Shaping a nanobody against a hemerythrin domain

Our target is a hemerythrin domain-containing protein from a Pseudonocardiaceae bacterium, and our binder is a nanobody.

Target sequence: MSTLREHDLITVLSEDHRAVEQAFEQLQDRQGSSTQRSTLARDVAAALRRHAEAEERHLYPLVRRELPDGAARADRELSEHAEAERVMADLAQVGSGDERFETLVAELVGLVRNHVQEEEHELFPRLVQAVPAGTLRELGTYARQVTDSDLTPSPGRRGPV

Starting nanobody: QVQLQESGGGLEQAGDSLRLSCAASGLTYRMSRIGWFRQAPGKEREFVAYIYRTISLTYYTNSVKGRFTISRDNAKNTVYLQMNSLKPEDTAVYYCARIRGAPKYVTVEDVDYWGQGTQVTVSS

This is the structural model for those sequences.
């Protein structure tokens, strides 16, 4: 049993945002080989999908329940997730040597930075005010969990789950 | 609980190479960072490099850029530090560390778990 406190939901999601932003900075600096850049882009897309799932499972139900404008706000956030997913799917279809790669990276960066800005400067402070700290801590323990798929590369097979 | 176990230290000559390993278990957070710090005799412990667990993203202190490479094998829960072109000033105890939180530029205050350390000695 760990004696360390678990991070709350807002902290877990904010730390995801910082890791993604650091990766975006590296992608936009255009440093590294074509292979390294493609690998980073793929890893970022996977991280964003897991991040979006955590928000959809834990954050947006809380938003709907606890905020006066919660339903409309959660629907907008879900629409932004769908936009980001479209771009990530398109990005997966191009190699880093393709001219469209840089355009799609820039589009993804813009969508995600805007989404993060709205969450951190408007949404998260409202939830911290509206939601008991114990609830946020409990949700954080679920949101931070890593699965075996996060740790185990799949060298040749991507089956349905 | 987080557990970190270093190995691979030893005595080398300047210009040689050495690879350190850190077996890391108990990491439940998907964006965990594992890194290396080092402490030379009479000096403060200082940051060397880190890598994210689930994203191919690394960061290095300036004095090791181009010479050291951090990497990971998540199937084995292991992080490696490949140290090439060793210099006498690389002599230190090297510590594996779990780095908490978000800051890009890390110090010892950002570490919540340390390994036991492994000695690297580089003779001139």

The site is mostly helical. One stretch of the target runs from E15 to Q26, and another from T39 to R50. Between them they offer small hydrophobic side chains, such as A19, V44 and A47, among charged and polar neighbors. The segment from R144 to L151 completes the surface. We number each chain sequentially, without an antibody numbering scheme.

Every structure and every effect on binding here comes from computer prediction, and none is measured. We compare each variant with the parent, meaning the best design so far.

1. We begin with M31I in CDR1 and R53L and T54D in CDR2, and the variant is predicted to bind more weakly. Methionine 31 rests against target D16 and A19, while the shorter, branched isoleucine reaches only D16. Position 53 touches target L151 either way. Aspartate 54 trades a contact with target D150 for a salt bridge to target R50, but that charge pair does not rescue the combination. We keep the parent.

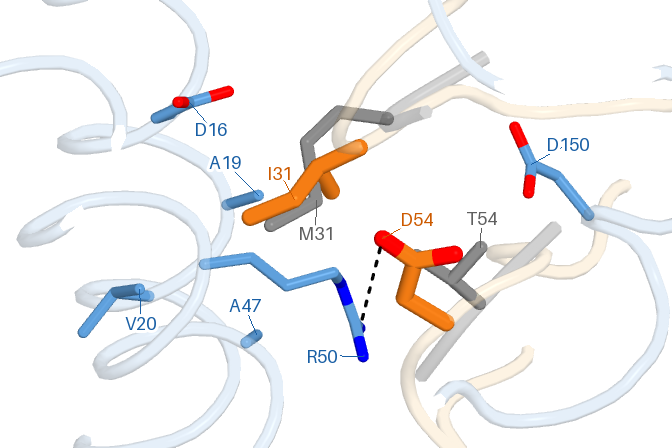
M31I and T54D near target D16, A19, R50 and D150, with old side chains in gray, new ones in orange and target residues in blue. Dashes in these pictures mark polar contacts in a single prediction; the description keeps to bonds found in a majority of the models.

2. With T54G in CDR2 and P103R in CDR3, the modelled interaction gets stronger. Glycine gives up threonine's contact with target D150, and position 103 has no lasting contact before or after. The nanobody shifts: its R30 leaves target D16 and A143 and hydrogen bonds to D148 and S149, while its M31 loses D16. Both mutations free the backbone, which may allow this resettling, but we cannot credit either alone. This becomes the parent.

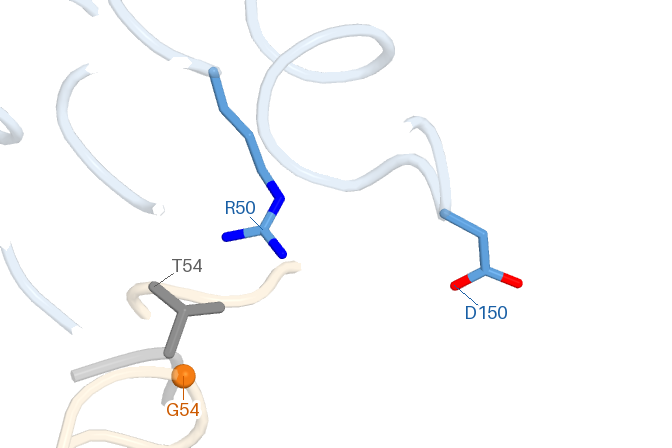
T54G beside target R50 and D150.

3. T28A in CDR1 and Y52K in CDR2 are predicted to be very harmful. In the parent, T28 only grazes target D148, whereas Y52 lies against target A19 and hydrogen bonds to Q22. A flexible, charged lysine is a poor substitute for that ring, making it the likelier culprit. The variant has no reliable docked position, so we cannot inspect its contacts, and we drop it.

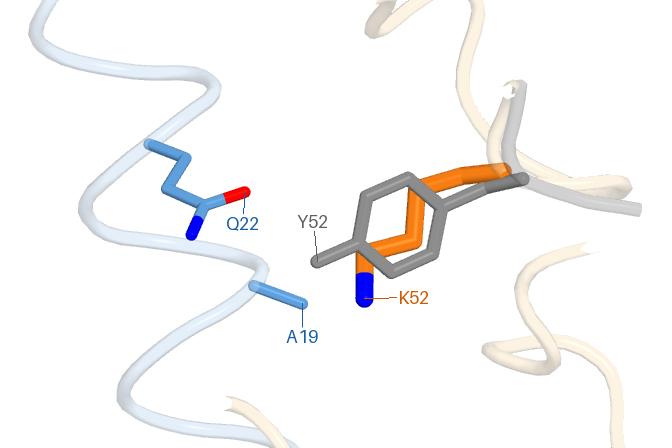
Y52K with target A19 and Q22.

4. The CDR2 pair I55L and L57F is predicted to bind much more weakly. Position 55 stays against target D43 and V44, exchanging L40 for A19. Phenylalanine 57 keeps target Q22 and Q26 but loses A23, and the backbone of binder T58 loses its hydrogen bond to Q26. The ring may be too bulky to settle where leucine does, though two simultaneous changes leave that open. The parent stands.

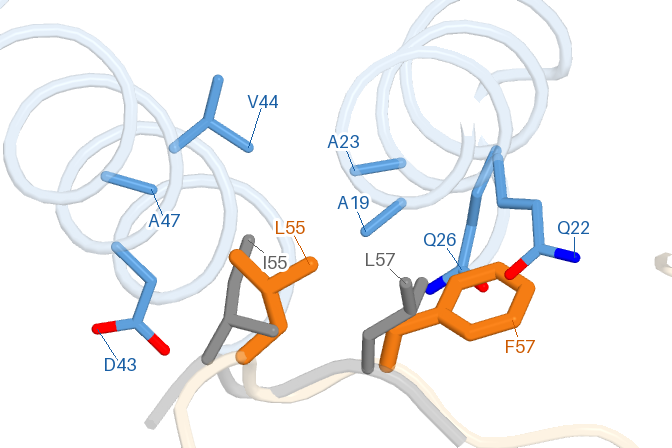
I55L and L57F among target A19, Q22, A23, Q26, D43, V44 and A47.

5. Next come R53K and G54P in CDR2 with R103P in CDR3, and the modelled interaction gets much weaker. None of these positions holds a steady contact in the parent, and the variant finds no dependable placement. Proline restricts the backbone, so the damage may come through loop shape, particularly where it replaces glycine. We discard all three.

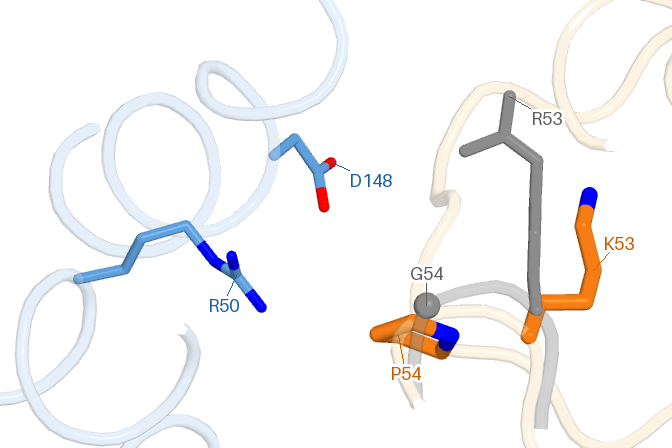
G54P and R53K near target R50 and D148.

6. R100Q, alone in CDR3, is predicted to be harmless. Arginine forms a salt bridge with target E6, and glutamine makes no stable contact at all. E6 sits in a loop, where an exposed charge pair may be worth little against competing water. With nothing gained, we keep R100.

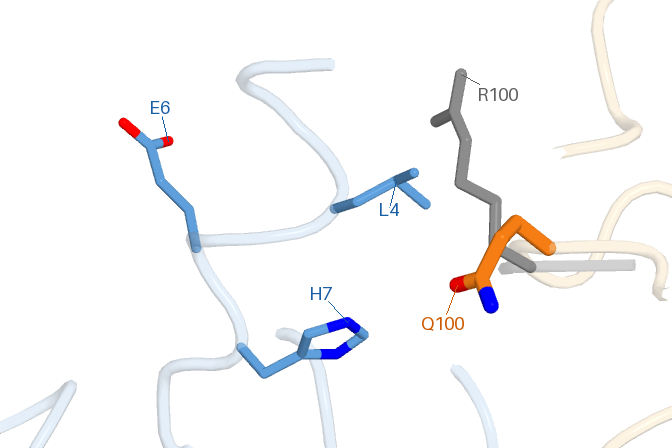
R100Q near target L4, E6 and H7.

7. When we combine R30H in CDR1 with Y52L in CDR2, predicted binding is far weaker. Histidine keeps the backbone hydrogen bond to target D148 and adds one to T147, but loses arginine's links to S149 and D150. Leucine 52 only brushes target A19 and has no hydroxyl to offer Q22. The nanobody shifts, and either loss could be responsible. Neither mutation is kept.

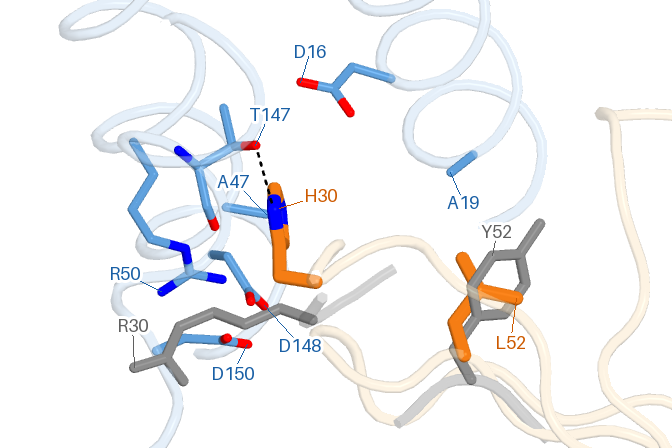
R30H and Y52L with target A19, R50, T147, D148 and D150.

8. L27A in CDR1, I55L in CDR2 and A102G in CDR3 give a variant predicted to bind more tightly. Position 27 stays off the target, and glycine 102 loosens alanine's contact with target E15 and R18. Leucine 55 again meets target A19, D43 and V44, while binder M31 gains target A47. Binder T58 loses its bond to target Q26 here too, which points to L57F as the likelier problem in variant 4. We cannot divide the credit, and all three mutations enter the new parent.

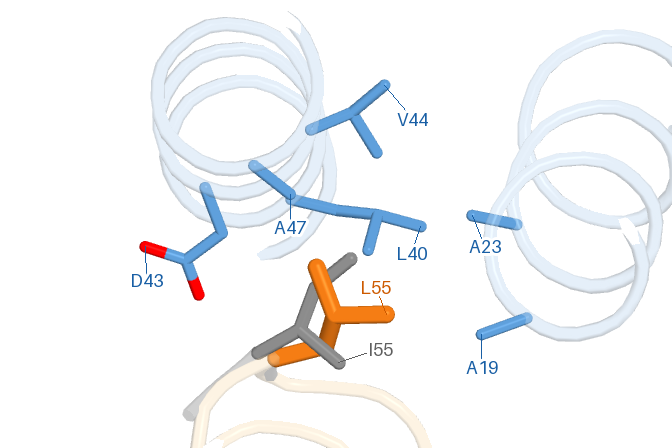
I55L among target A19, A23, L40, D43, V44 and A47.

9. For Y29R in CDR1 with Y50F and T58L in CDR2, the modelled interaction gets weaker. Tyrosine 29 hydrogen bonds to target E15 and lies against R144 and D148. Arginine loses these contacts and puts its positive charge near that of R144. Phenylalanine 50 lacks the hydroxyl that bonds to target Q22, while position 58 remains marginal. The nanobody docks differently, so individual effects are hard to separate. We stay with the parent.

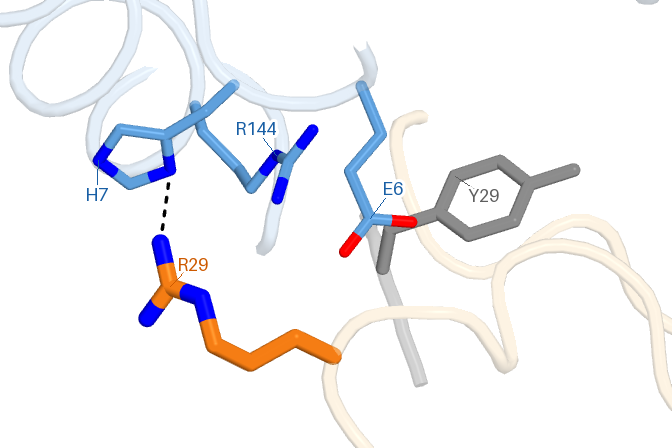
Y29R near target E6, H7 and R144, with the old binder laid onto the new pose.

10. A27L in CDR1, R53K in CDR2 and V111A in CDR3 are together predicted to be harmful. Position 27 is still out of contact, and positions 53 and 111 lose only faint touches with target D148 and L4. Those small changes hardly explain the result. The effect may be indirect, since binder Y29 loses its hydrogen bond to target E15. We set this variant aside.

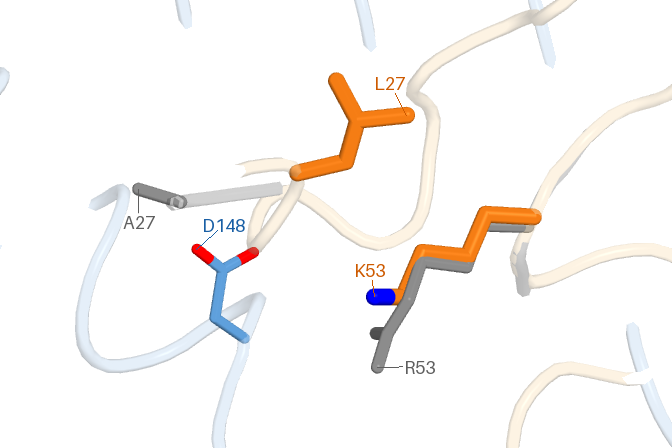
R53K and A27L, with target D148.

11. With G102D in CDR3, predicted binding is essentially unchanged. Aspartate makes fuller contact with target E15 and R18 than glycine does, but attraction to one may be offset by repulsion from the other. Elsewhere, binder R30 loses its bond to target S149 and takes over the A47 contact from binder M31. Glycine stays.

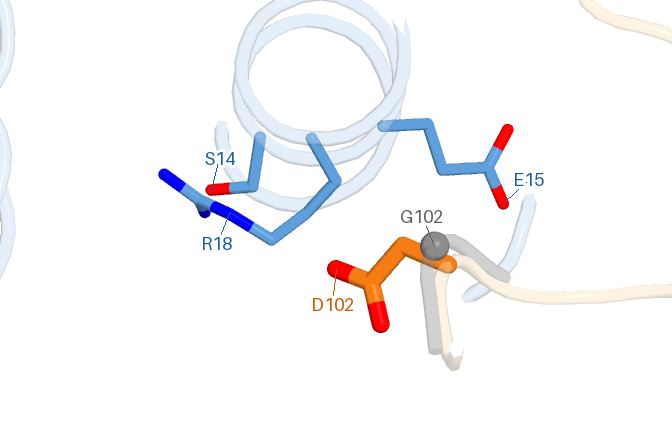
G102D beside target S14, E15 and R18.

12. Y29R in CDR1, now paired with R53N in CDR2, is predicted to bind more weakly. Arginine 29 does lie against target R144 and D148 this time, but it again lacks the bond to E15 and brings like charges together. Asparagine 53 loses only a glancing contact with target D148. Two weaker variants now share Y29R, which suggests that tyrosine suits this spot better. The parent is unchanged.

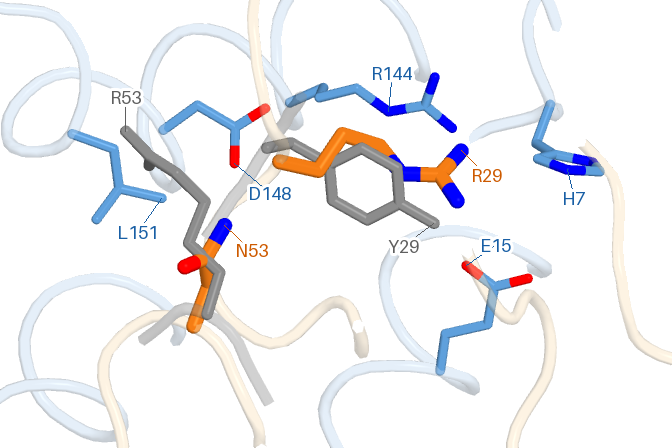
Y29R and R53N near target E15, R144, D148 and L151.

13. The conservative CDR1 mutation R30K makes the modelled interaction weaker. Lysine keeps the backbone hydrogen bond to target D148 and even forms a salt bridge with D150, but loses the bond to the S149 backbone. Variant 11 loses that bond harmlessly, so it cannot be the whole explanation. Arginine's broad, flat tip may simply fit this segment better than lysine's single amine. We retain R30.

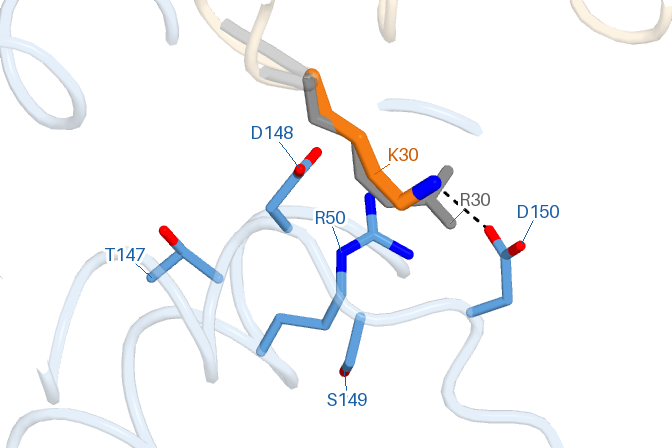
R30K with target R50, T147, D148, S149 and D150.

14. S56N in CDR2 and Y113W in CDR3 are predicted to be harmful. Serine 56 hydrogen bonds to target D43 through both backbone and side chain, and asparagine keeps only the backbone bond. The nanobody shifts, and its M31 leaves target A47. Position 113 is off the interface in both designs, so the serine hydroxyl is the more plausible loss. We keep neither change.

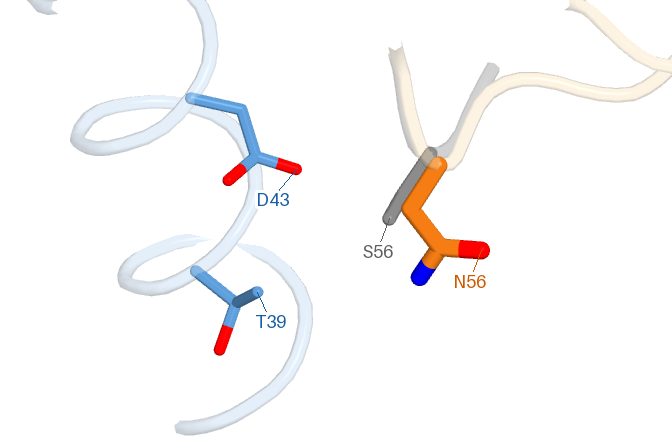
S56N beside target T39 and D43.

15. Y52W and T58L in CDR2, with K104T in CDR3, are predicted to weaken binding greatly. Tryptophan preserves the contact with target A19 and the hydrogen bond to Q22, and position 58 has little to lose. Threonine 104, however, is short and uncharged, and gives up lysine's salt bridge to target E25 and most of its contact with Q22. Binder Y29 also loses its bond to target E15, and binder M31 slips off A19, so the damage is widespread. The parent remains.

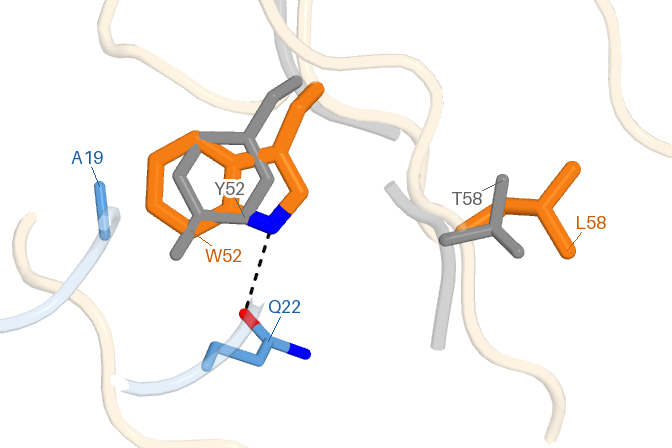
Y52W and T58L near target A19 and Q22.

16. G102Y, a single CDR3 mutation, is predicted to bind much more weakly. Glycine skims target E15 and R18. Tyrosine leans on R18 alone, and binder Y29 loses its hydrogen bond to E15. Since aspartate is tolerated here, we can infer that there is room for a modest side chain but probably not for a large ring. We keep glycine.

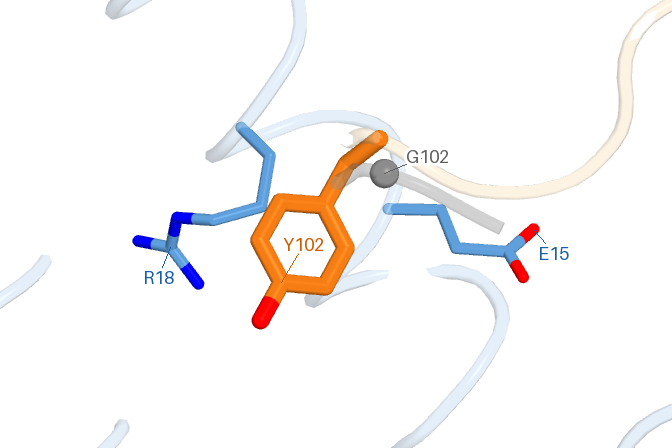
G102Y beside target E15 and R18.

17. Y59F in CDR2 is predicted to be helpful. It removes just a hydroxyl, and both rings make only slight contact with target Q22. The contacts do not explain the gain, although this mutation alone produces it. We take it as the new parent.

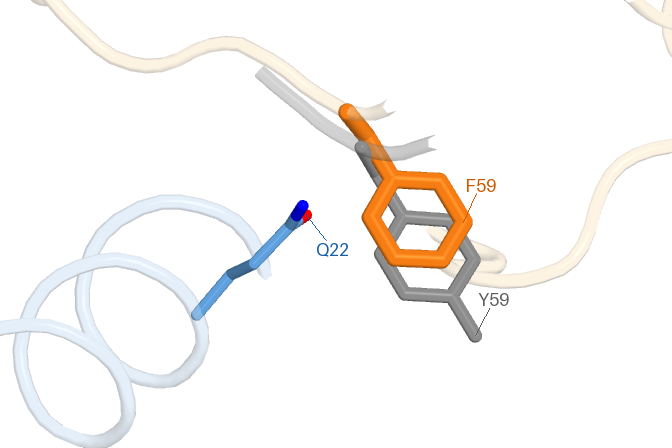
Y59F near target Q22.

18. With L55F in CDR2 and K104Y and Y105N in CDR3, the modelled interaction gets far weaker. The nanobody docks differently, and phenylalanine 55 meets target D16, A47, H51 and T147 in place of leucine's A19, D43 and V44. The ring may be too large for the original niche. Tyrosine 104 touches target E25 and Q26 but cannot form lysine's salt bridge, and position 105 makes no steady contact either way. We reject the combination.

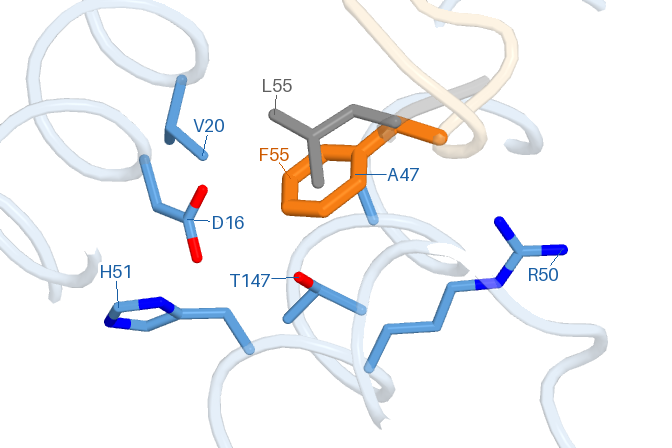
L55F among target D16, V20, A47, R50, H51 and T147, with the old binder laid onto the new pose.

Our best design is therefore variant 17, carrying L27A, T54G, I55L, Y59F, A102G and P103R. It is predicted to bind much more tightly than the starting nanobody, with a confidently modelled interface.

Final nanobody: QVQLQESGGGLEQAGDSLRLSCAASGATYRMSRIGWFRQAPGKEREFVAYIYRGLSLTFYTNSVKGRFTISRDNAKNTVYLQMNSLKPEDTAVYYCARIRGGRKYVTVEDVDYWGQGTQVTVSS

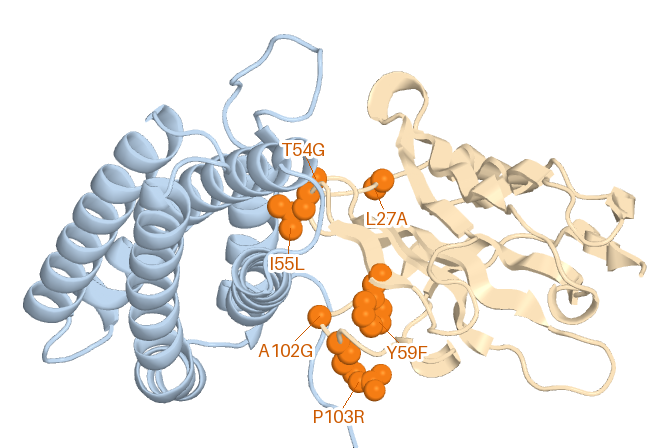
The final complex, with the target in pale blue, the binder in pale orange and side chains that differ from the start as orange spheres.

So what does this target want? The predictions favor nonpolar, non-aromatic side chains against its helices: binder M31 on target D16 and A19, L55 on A19, D43 and V44, and L57 on Q22, A23, Q26 and L40. Around these they favor well-placed hydroxyls, with binder Y29 bonding to target E15, Y50 and Y52 to Q22, and S56 to D43. They prefer arginine at binder position 30, against target T147 to L151, and appear to prefer lysine at 104, opposite target E25. The salt bridge from binder R100 to target E6 seems dispensable. Phenylalanine is favored at binder position 59, and glycine serves well at 54 and 102.

The predictions argue against a large ring at binder position 102 and against lysine at 30. More tentatively, because these changes come in groups, they disfavor rings at 55 and 57, proline at 54, replacing Y52, and a positive charge at 29 beside target R144.